Designing a minibinder against a PadR-like transcriptional regulator from Bacillota

Target sequence: MNAGPNRPPEAELALLLQTHTEKLIWPCLLFLLYRKPAHGYELIQSLNRMDLPEGEADPATIYRNLRRMEEEELVTSRWEAGPSGPARRLYHLTPAGKQALHLFAHLLREKKEKMEQFLRQYRELFPAGPAENGKEGE

Starting binder: DDYRIRFYRALIRALKRLLRAATSEEQKRILREAIKFLEEEIAAREAGEEGAGVDIEAVLDVIYEFRAESSQDVPIDEEEARYVFESPRRILQ

Predicted structure:
């Protein structure tokens, strides 16, 4: 049981996911696969309909992220035969991927709350002031 | 002539480069399958027949999946591929 690379799985998962809270690709891919299994092409179309803050989904980037997420065991895949074309890789969410999706929601909520806390403190110092610097920021 | 035939030929070139680099029998089979579907569609169109149709989404999936797996830098026309992802109908015109 403790013969190998045994580590606290929740702490290591949270550490990994924190590196993916700046862009929404991983949380959105997990969300989409929670709804239904899908091919890479379908995931790209769905991401583009979600209007991600980083803009249009670049296919090469999405397929690379899917391979990395499978290496981390957050998704799994298999090739499916098609009737009028070659086999396609179908992705499924794993139980670890479902856990990761929920952790992302928590991590993103915490980040949102910290930003709101700062903006509240800023507004207390500059109750008329955000307007003098135009400032919803950038 | 048919813009689709030029696009299909470009995809075949990319698939053949991936096939040359392939190391597993599963990968080779899938790549050969994709090439065969495209070649049959081109042949039908050049003969003036209506082809069976080719699932271009599946072909693009194969190309992108194996590029991501193989670390091979196989160029394709990214603008035309993205066009298929967004509006396949325009490719067929």
């Amino acid at each position: 049981m403790n013969a190998g690379p045994n580590r606290p799985p929740e702490a290591e998962l949270a550490l990994l996911l924190q590196t993916h809270t700046e862009k929404l690709i991983w949380p959105c891919l997990l969300f989409l696969l929670y709804r239904k299994p899908a091919h890479g092409y379908e995931l790209i179309q769905s991401l583009n309909r979600m209007d991600l803050p980083e803009g249009e989904a670049d296919p090469a980037t999405i397929y690379r992220n899917l391979r990395r997420m499978e290496e981390e065991e957050l998704v799994t895949s298999r090739w499916e035969a098609g009737p009028s074309g070659p086999a396609r890789r179908l992705y499924h969410l794993t139980p670890a991927g479902k856990q990761a999706l929920h952790l992302f929601a928590h991590l993103l909520r915490e980040k949102k709350e910290k930003m709101e806390q700062f903006l509240r403190q800023y507004r207390e110092l500059f109750p008329a002031g955000p307007a003098e610097n135009g400032k919803e920021g950038e | 002539d048919d813009y689709r035939i030029r696009f299909y030929r470009a995809l075949i070139r990319a698939l053949k480069r991936l096939l040359r680099a392939a190391t597993s029998e599963e990968q080779k089979r899938i790549l050969r399958e994709a090439i065969k579907f495209l070649e049959e569609e081109i042949a039908a169109r050049e003969a003036g027949e209506e082809g069976a149709g080719v699932d271009i989404e599946a072909v693009l999936d194969v190309i992108y999946e194996f590029r991501a797996e193989s670390s091979q830098d196989v160029p394709i026309d990214e603008e035309e591929a993205r066009y298929v992802f967004e509006s396949p109908r325009r490719i067929l015109q």

All structures and binding effects here are predictions from modelled complexes, not measurements.

1. Swap in R67->Q and the binder is predicted to bind much like the starting design. Binder R67, on helix 3, only grazes target A60, and glutamine finds no lasting partner, so the positive charge seems to contribute little. The starting sequence remains the working design.

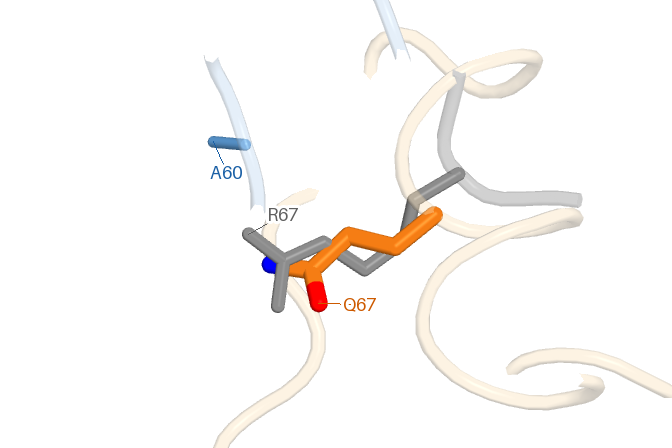
R67->Q near target A60, with the old side chain gray, the new one orange and target residues blue. Only one of the repeated predictions is pictured each time, with dashes for its possible hydrogen bonds; the discussion ignores those that don't recur across predictions.

2. Introduced into the binder, D73->E leaves predicted affinity about the same. Neither acid at this loop position makes steady contact with the target, and the edit is not kept.

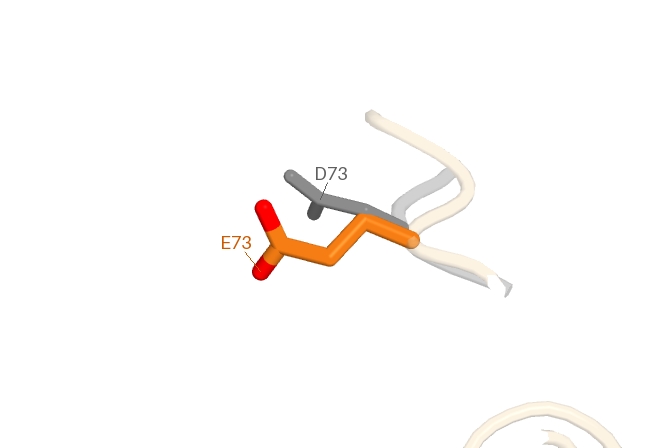
D73->E, with no target residue close enough to draw.

3. The effect of F85->W on predicted binding is neutral. On binder helix 4, F85 lies against target Y41, I44 and P59, with a backbone hydrogen bond to Y41. The larger indole keeps only P59, while binder L60 picks up Y41, which may partly compensate. F85 stays.

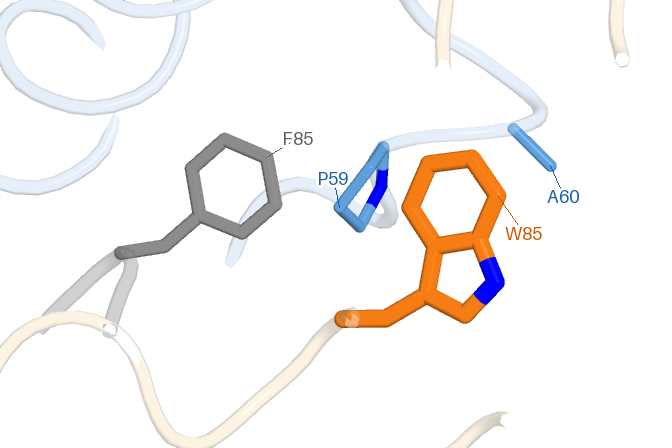
F85->W near target P59 and A60, with the old binder laid onto the new pose.

4. Swap in E26->D, E65->P and A68->F and the modelled binder is far weaker. Binder E65, on helix 3, touches target Y63 and W79, forms a salt bridge with R89 and hydrogen-bonds to Y91. Proline loses the polar links and probably strains the helix. Binder F68 lies against target P59, A60 and Y63 in a shifted pose, while D26 gives up a marginal touch on target W79. I suspect the proline, but the edits are not separated, and all are dropped.

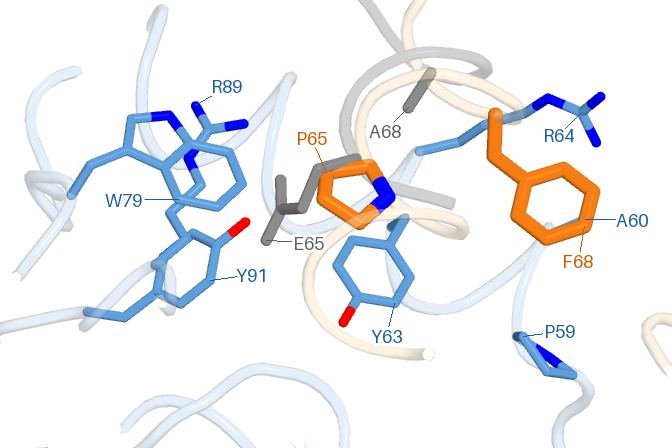
E65->P and A68->F among target P59, A60, Y63, R64, W79, R89 and Y91.

5. With R82->M in the binder, predicted affinity is conserved. The helix 4 arginine pairs with target D58 and rests on P59, whereas methionine holds neither. That salt bridge looks dispensable, although new contacts from binder L60, D61 and Y64 to target Y41 may cover its loss. The working design is unchanged.

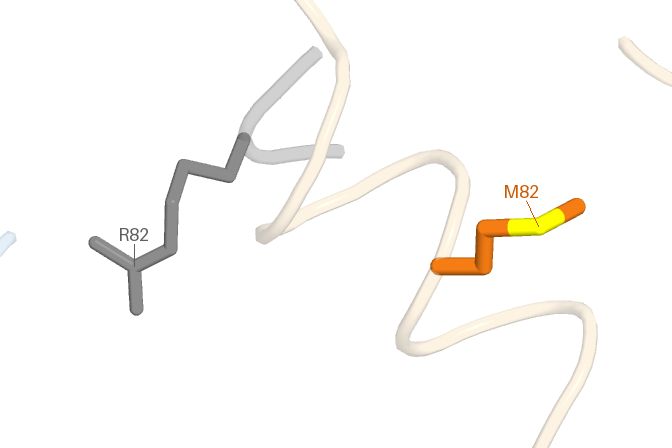
R82->M, with the old binder laid onto the new pose and no target residue close enough to draw.

6. The combined effect of R17->K, E65->D and F66->L on predicted binding is favorable. Binder D65 keeps the salt bridge to target R89 and the hydrogen bond to Y91 but no longer touches W79, which binder L66 covers as phenylalanine did. Position 17, on helix 1, is off the interface. A shorter acid may make the same links with less flexibility to lose, but the contacts show no clear source for the gain. This variant becomes the working design.

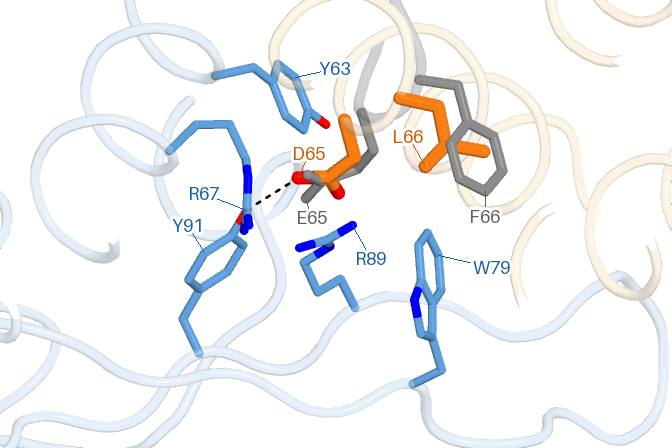
E65->D and F66->L beside target Y63, R67, W79, R89 and Y91.

7. Swap in V62->I, D65->E, E69->D and F85->Y and predicted binding matches the working design. On helix 3, binder position 62 trades target P86 for W79, E65 regains W79, and D69 pairs with target R67 as well as R89. The binder's new Y85 hydroxyl bonds to target Y63. Against this, binder E33 and A34 leave target P86, and binder E57 loses its salt bridge to target R88. Gains and losses may cancel, and nothing is kept.

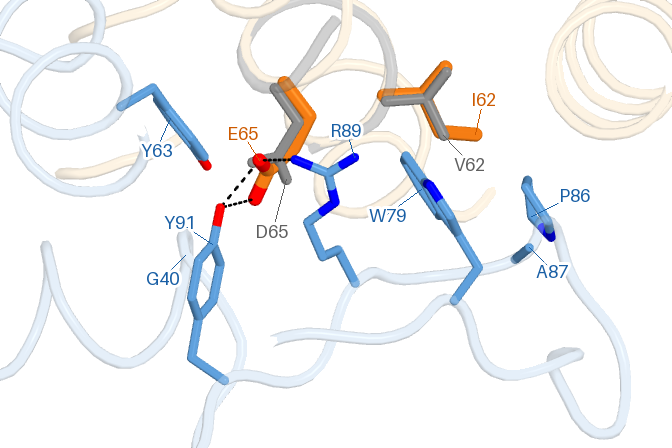
D65->E and V62->I near target G40, Y63, W79, P86, A87, R89 and Y91.

8. Introduced together, A34->M, D65->E, P75->N and F85->Y compromise predicted affinity. Binder E65 and Y85 make much the same contacts as in the previous variant, though Y85 loses a backbone bond to target Q45, and loop position 75 touches nothing steadily. On helix 2, binder M34 still meets target P86, but its neighbors E33 and F37 lose their packing on the target's S84–P86 loop. Methionine may be crowding that loop, though it is not tested alone. The variant is set aside.

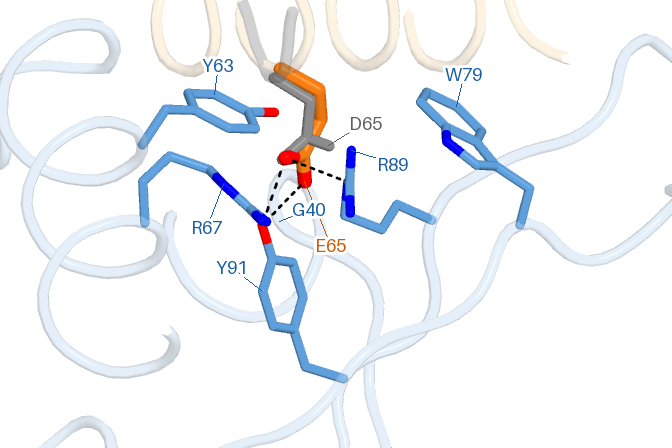
D65->E near target G40, Y63, R67, W79, R89 and Y91.

9. The effect of E33->A on computed binding is neutral. The helix 2 glutamate rests on target P86 and hydrogen-bonds to the A87 backbone, and alanine does neither. That bond may be worth little more than the ones to water it replaces. E33 stays.

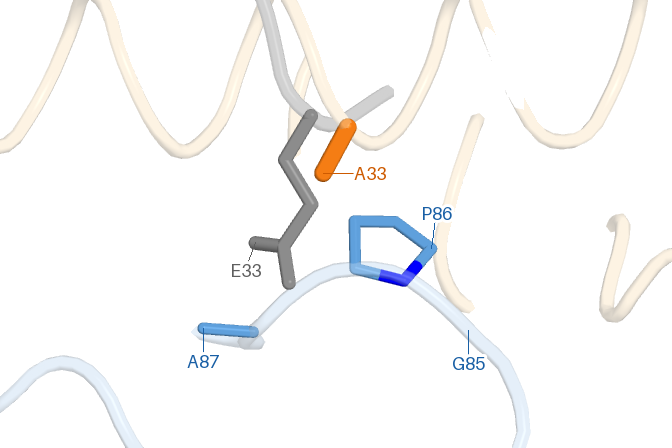
E33->A beside target G85, P86 and A87.

10. Swap in F37->Q, R67->Y and R89->E and the binder is predicted to be far weaker. Binder F37 covers target S84 and G85, while glutamine reaches only G85. Binder Y67 and E89 have no steady partners, and elsewhere binder Y64 loses target A60 and binder D65 packs less well on target Y91. Removing a flat ring from the loop could be costly, as could the charge reversal on helix 4, but the blame cannot be divided. None is carried forward.

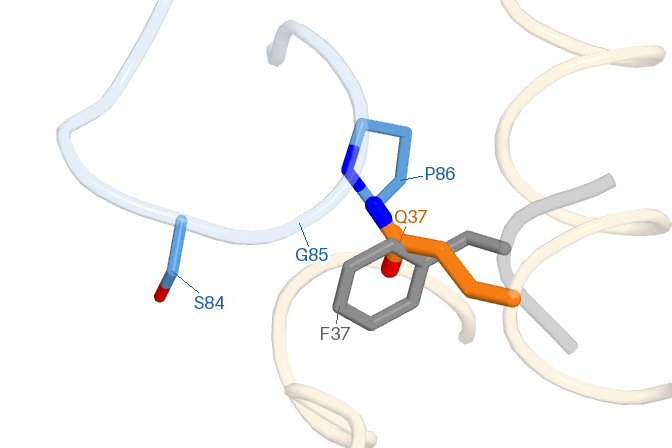
F37->Q beside target S84, G85 and P86.

11. Introduced into the binder, D55->N, Y64->F, A81->L and F85->W improve predicted affinity. In the loop before helix 3, binder N55 makes a backbone-to-backbone hydrogen bond with target S84, which D55 only brushes. Binder F64 keeps the tyrosine's contacts with target P59, A60 and Y63, so the hydroxyl seems unnecessary. Binder W85 lies on target Y41, I44 and P59, and L81 has no steady contact. Since tryptophan alone is neutral in variant 3, the gain may come from its companions or from the combination. This becomes the working design.

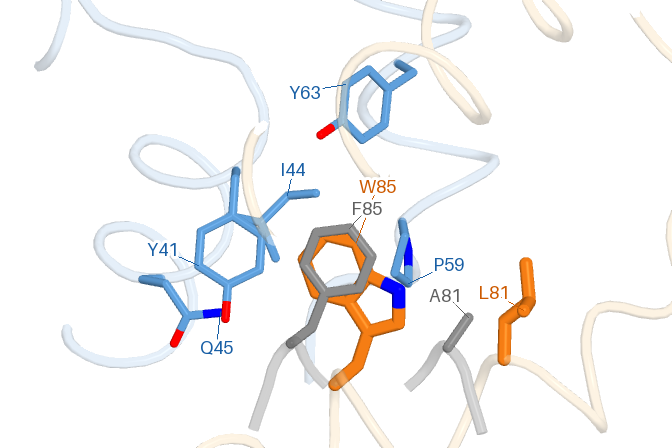
F85->W and A81->L with target Y41, I44, Q45, P59 and Y63.

12. The effect of F64->I on predicted binding is detrimental. Isoleucine keeps target P59 and Y63 but loses A60. Along helix 3, binder D61 loses its hydrogen bond to the target Y41 backbone, and binder D65 parts from target Y91. A flat ring probably seats this helix better than a branched chain does, and F64 stays.

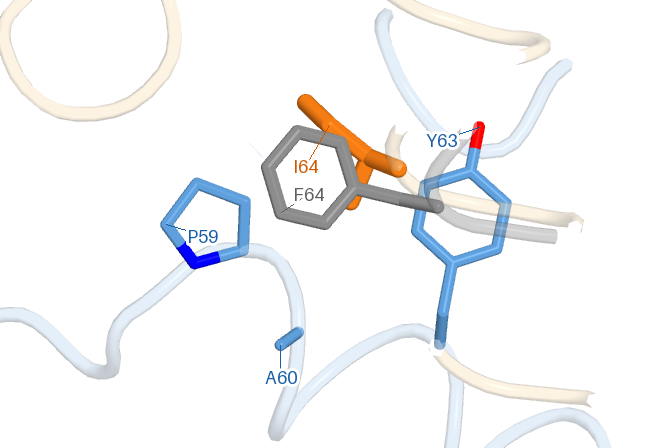
F64->I against target P59, A60 and Y63.

13. Swap in A34->E and the modelled binder ends up weaker. Glutamate still touches target P86, but binder E33 and F37 lose their packing on the target loop, just as with methionine in variant 8. Two long side chains of different chemistry give the same pattern, which suggests that space is the limit. A34 stays.

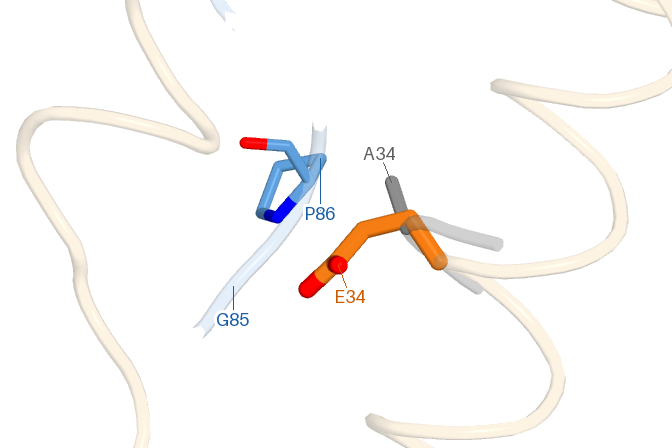
A34->E beside target G85 and P86.

14. Introduced together, F37->M, F64->R, D65->P and L66->Y leave predicted affinity severely compromised. The complex cannot be modelled reliably, so the new contacts are unknown. The edits remove the binder's rings over target S84–G85 and P59–Y63, remove the acid that holds target R89 and Y91, and enlarge the residue against target W79. A mid-helix proline is again a suspect among several, and the variant is dropped.

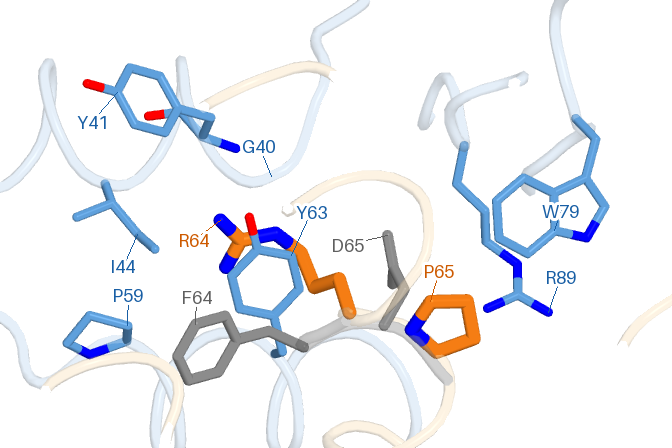
D65->P and F64->R, laid onto the earlier design's pose, with target G40, Y41, I44, P59, Y63, W79 and R89.

15. The effect of D2->R, A34->T and E78->D on predicted binding is neutral. Binder position 2 is off the interface, and shortening binder E78 eases a close approach to the like-charged target D58. Binder T34 touches target P86 without dislodging F37, though binder E33 slips off P86 and binder N55 loses its bond to target S84. A compact residue seems tolerable at 34, at least in this company. The working design is unchanged.

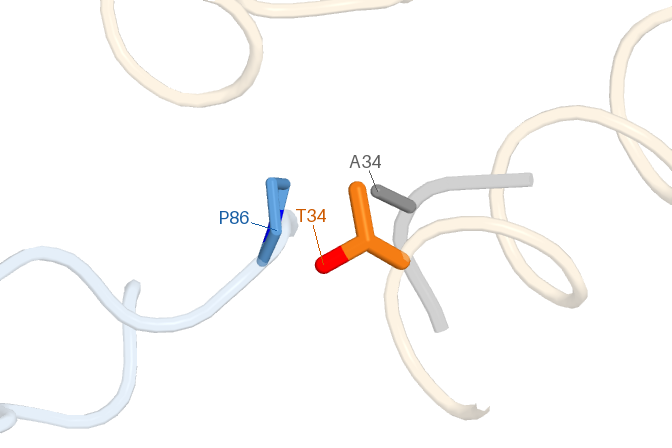
A34->T against target P86.

16. Swap in R67->Y and the binder is predicted to be stronger. Neither residue at this helix 3 position contacts the target steadily. What appears is a salt bridge elsewhere, from binder R89 to target E56, so the benefit may be indirect, and the contacts do not explain how. The result also suggests that this tyrosine is not the cause of the loss in variant 10, although the background differs. The edit joins the working design.

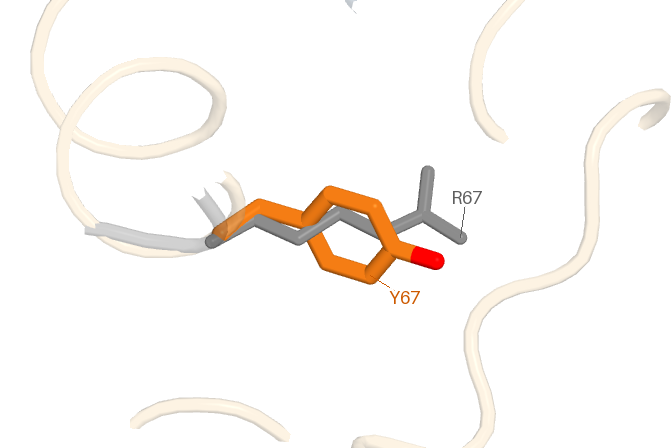
R67->Y, with no target residue close enough to draw.

17. Introduced into the binder, E26->R, E57->K and E69->A lower predicted affinity. Binder K57 still touches target Y41 but cannot pair with R88, and binder A69 gives up the salt bridge to target R89. Binder R26 settles on target W79 as binder L66 leaves it, and binder D65 loses target Y91. Stripping acids from an arginine-rich face is a plausible cause, though no edit is isolated. None is kept.

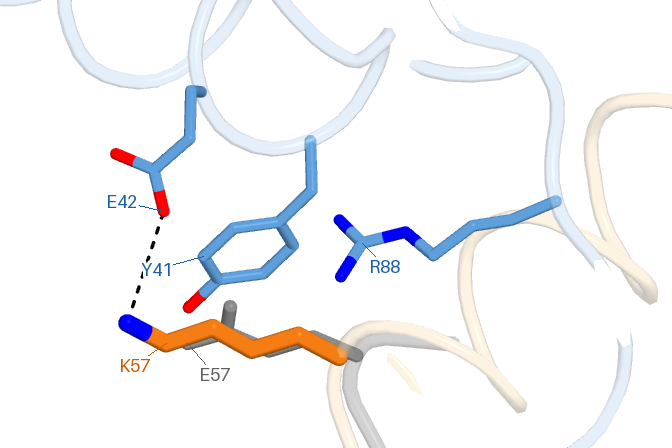
E57->K near target Y41, E42 and R88.

The best design overall is variant 16, which carries R17->K, D55->N, Y64->F, E65->D, F66->L, R67->Y, A81->L and F85->W. Its interface is confidently modelled, and it is predicted to bind far better than the start.

Final binder: DDYRIRFYRALIRALKKLLRAATSEEQKRILREAIKFLEEEIAAREAGEEGAGVNIEAVLDVIFDLYAESSQDVPIDEEELRYVWESPRRILQ

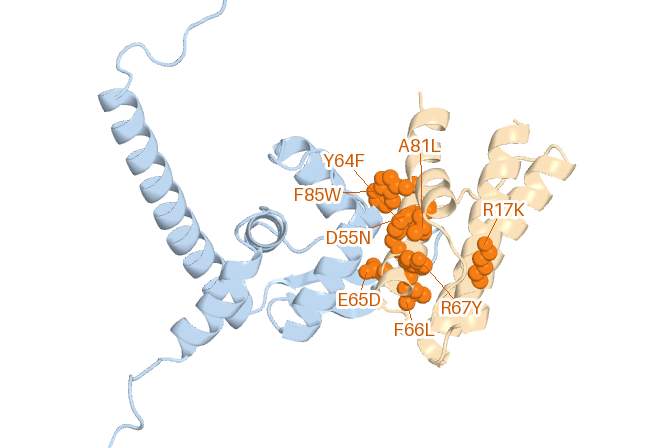
The final complex, with the target pale blue, the binder pale orange and side chains that differ from the start as orange spheres.

The predictions favor a binder whose helix 3 presents acids to the target's strand arginines. Binder E57 and D61 pair with target R88, and binder D65 and E69 with target R89. Binder D61 also hydrogen-bonds to target Y41 and Y63, and binder D65 to target Y91. Beside these acids, the target's helical face suits aromatic rings, with binder F64 over P59, A60 and Y63, and binder 85 over Y41, I44 and P59. Hydrophobic binder residues I30 and L66 cover target W79.

The target's S84–P86 loop appears to want a close fit, with a small residue at binder 34, a ring at 37, and binder A58, V59 and V62 around target P86. The binder's E33 and R82 side chains look dispensable, while tyrosine at binder 67 is favored without any steady contact. The predictions argue against a long side chain at 34 and isoleucine at 64. Less certainly, since these come only in combinations, they also argue against proline at 65, replacing F37, and removing the acids that face the target's arginines.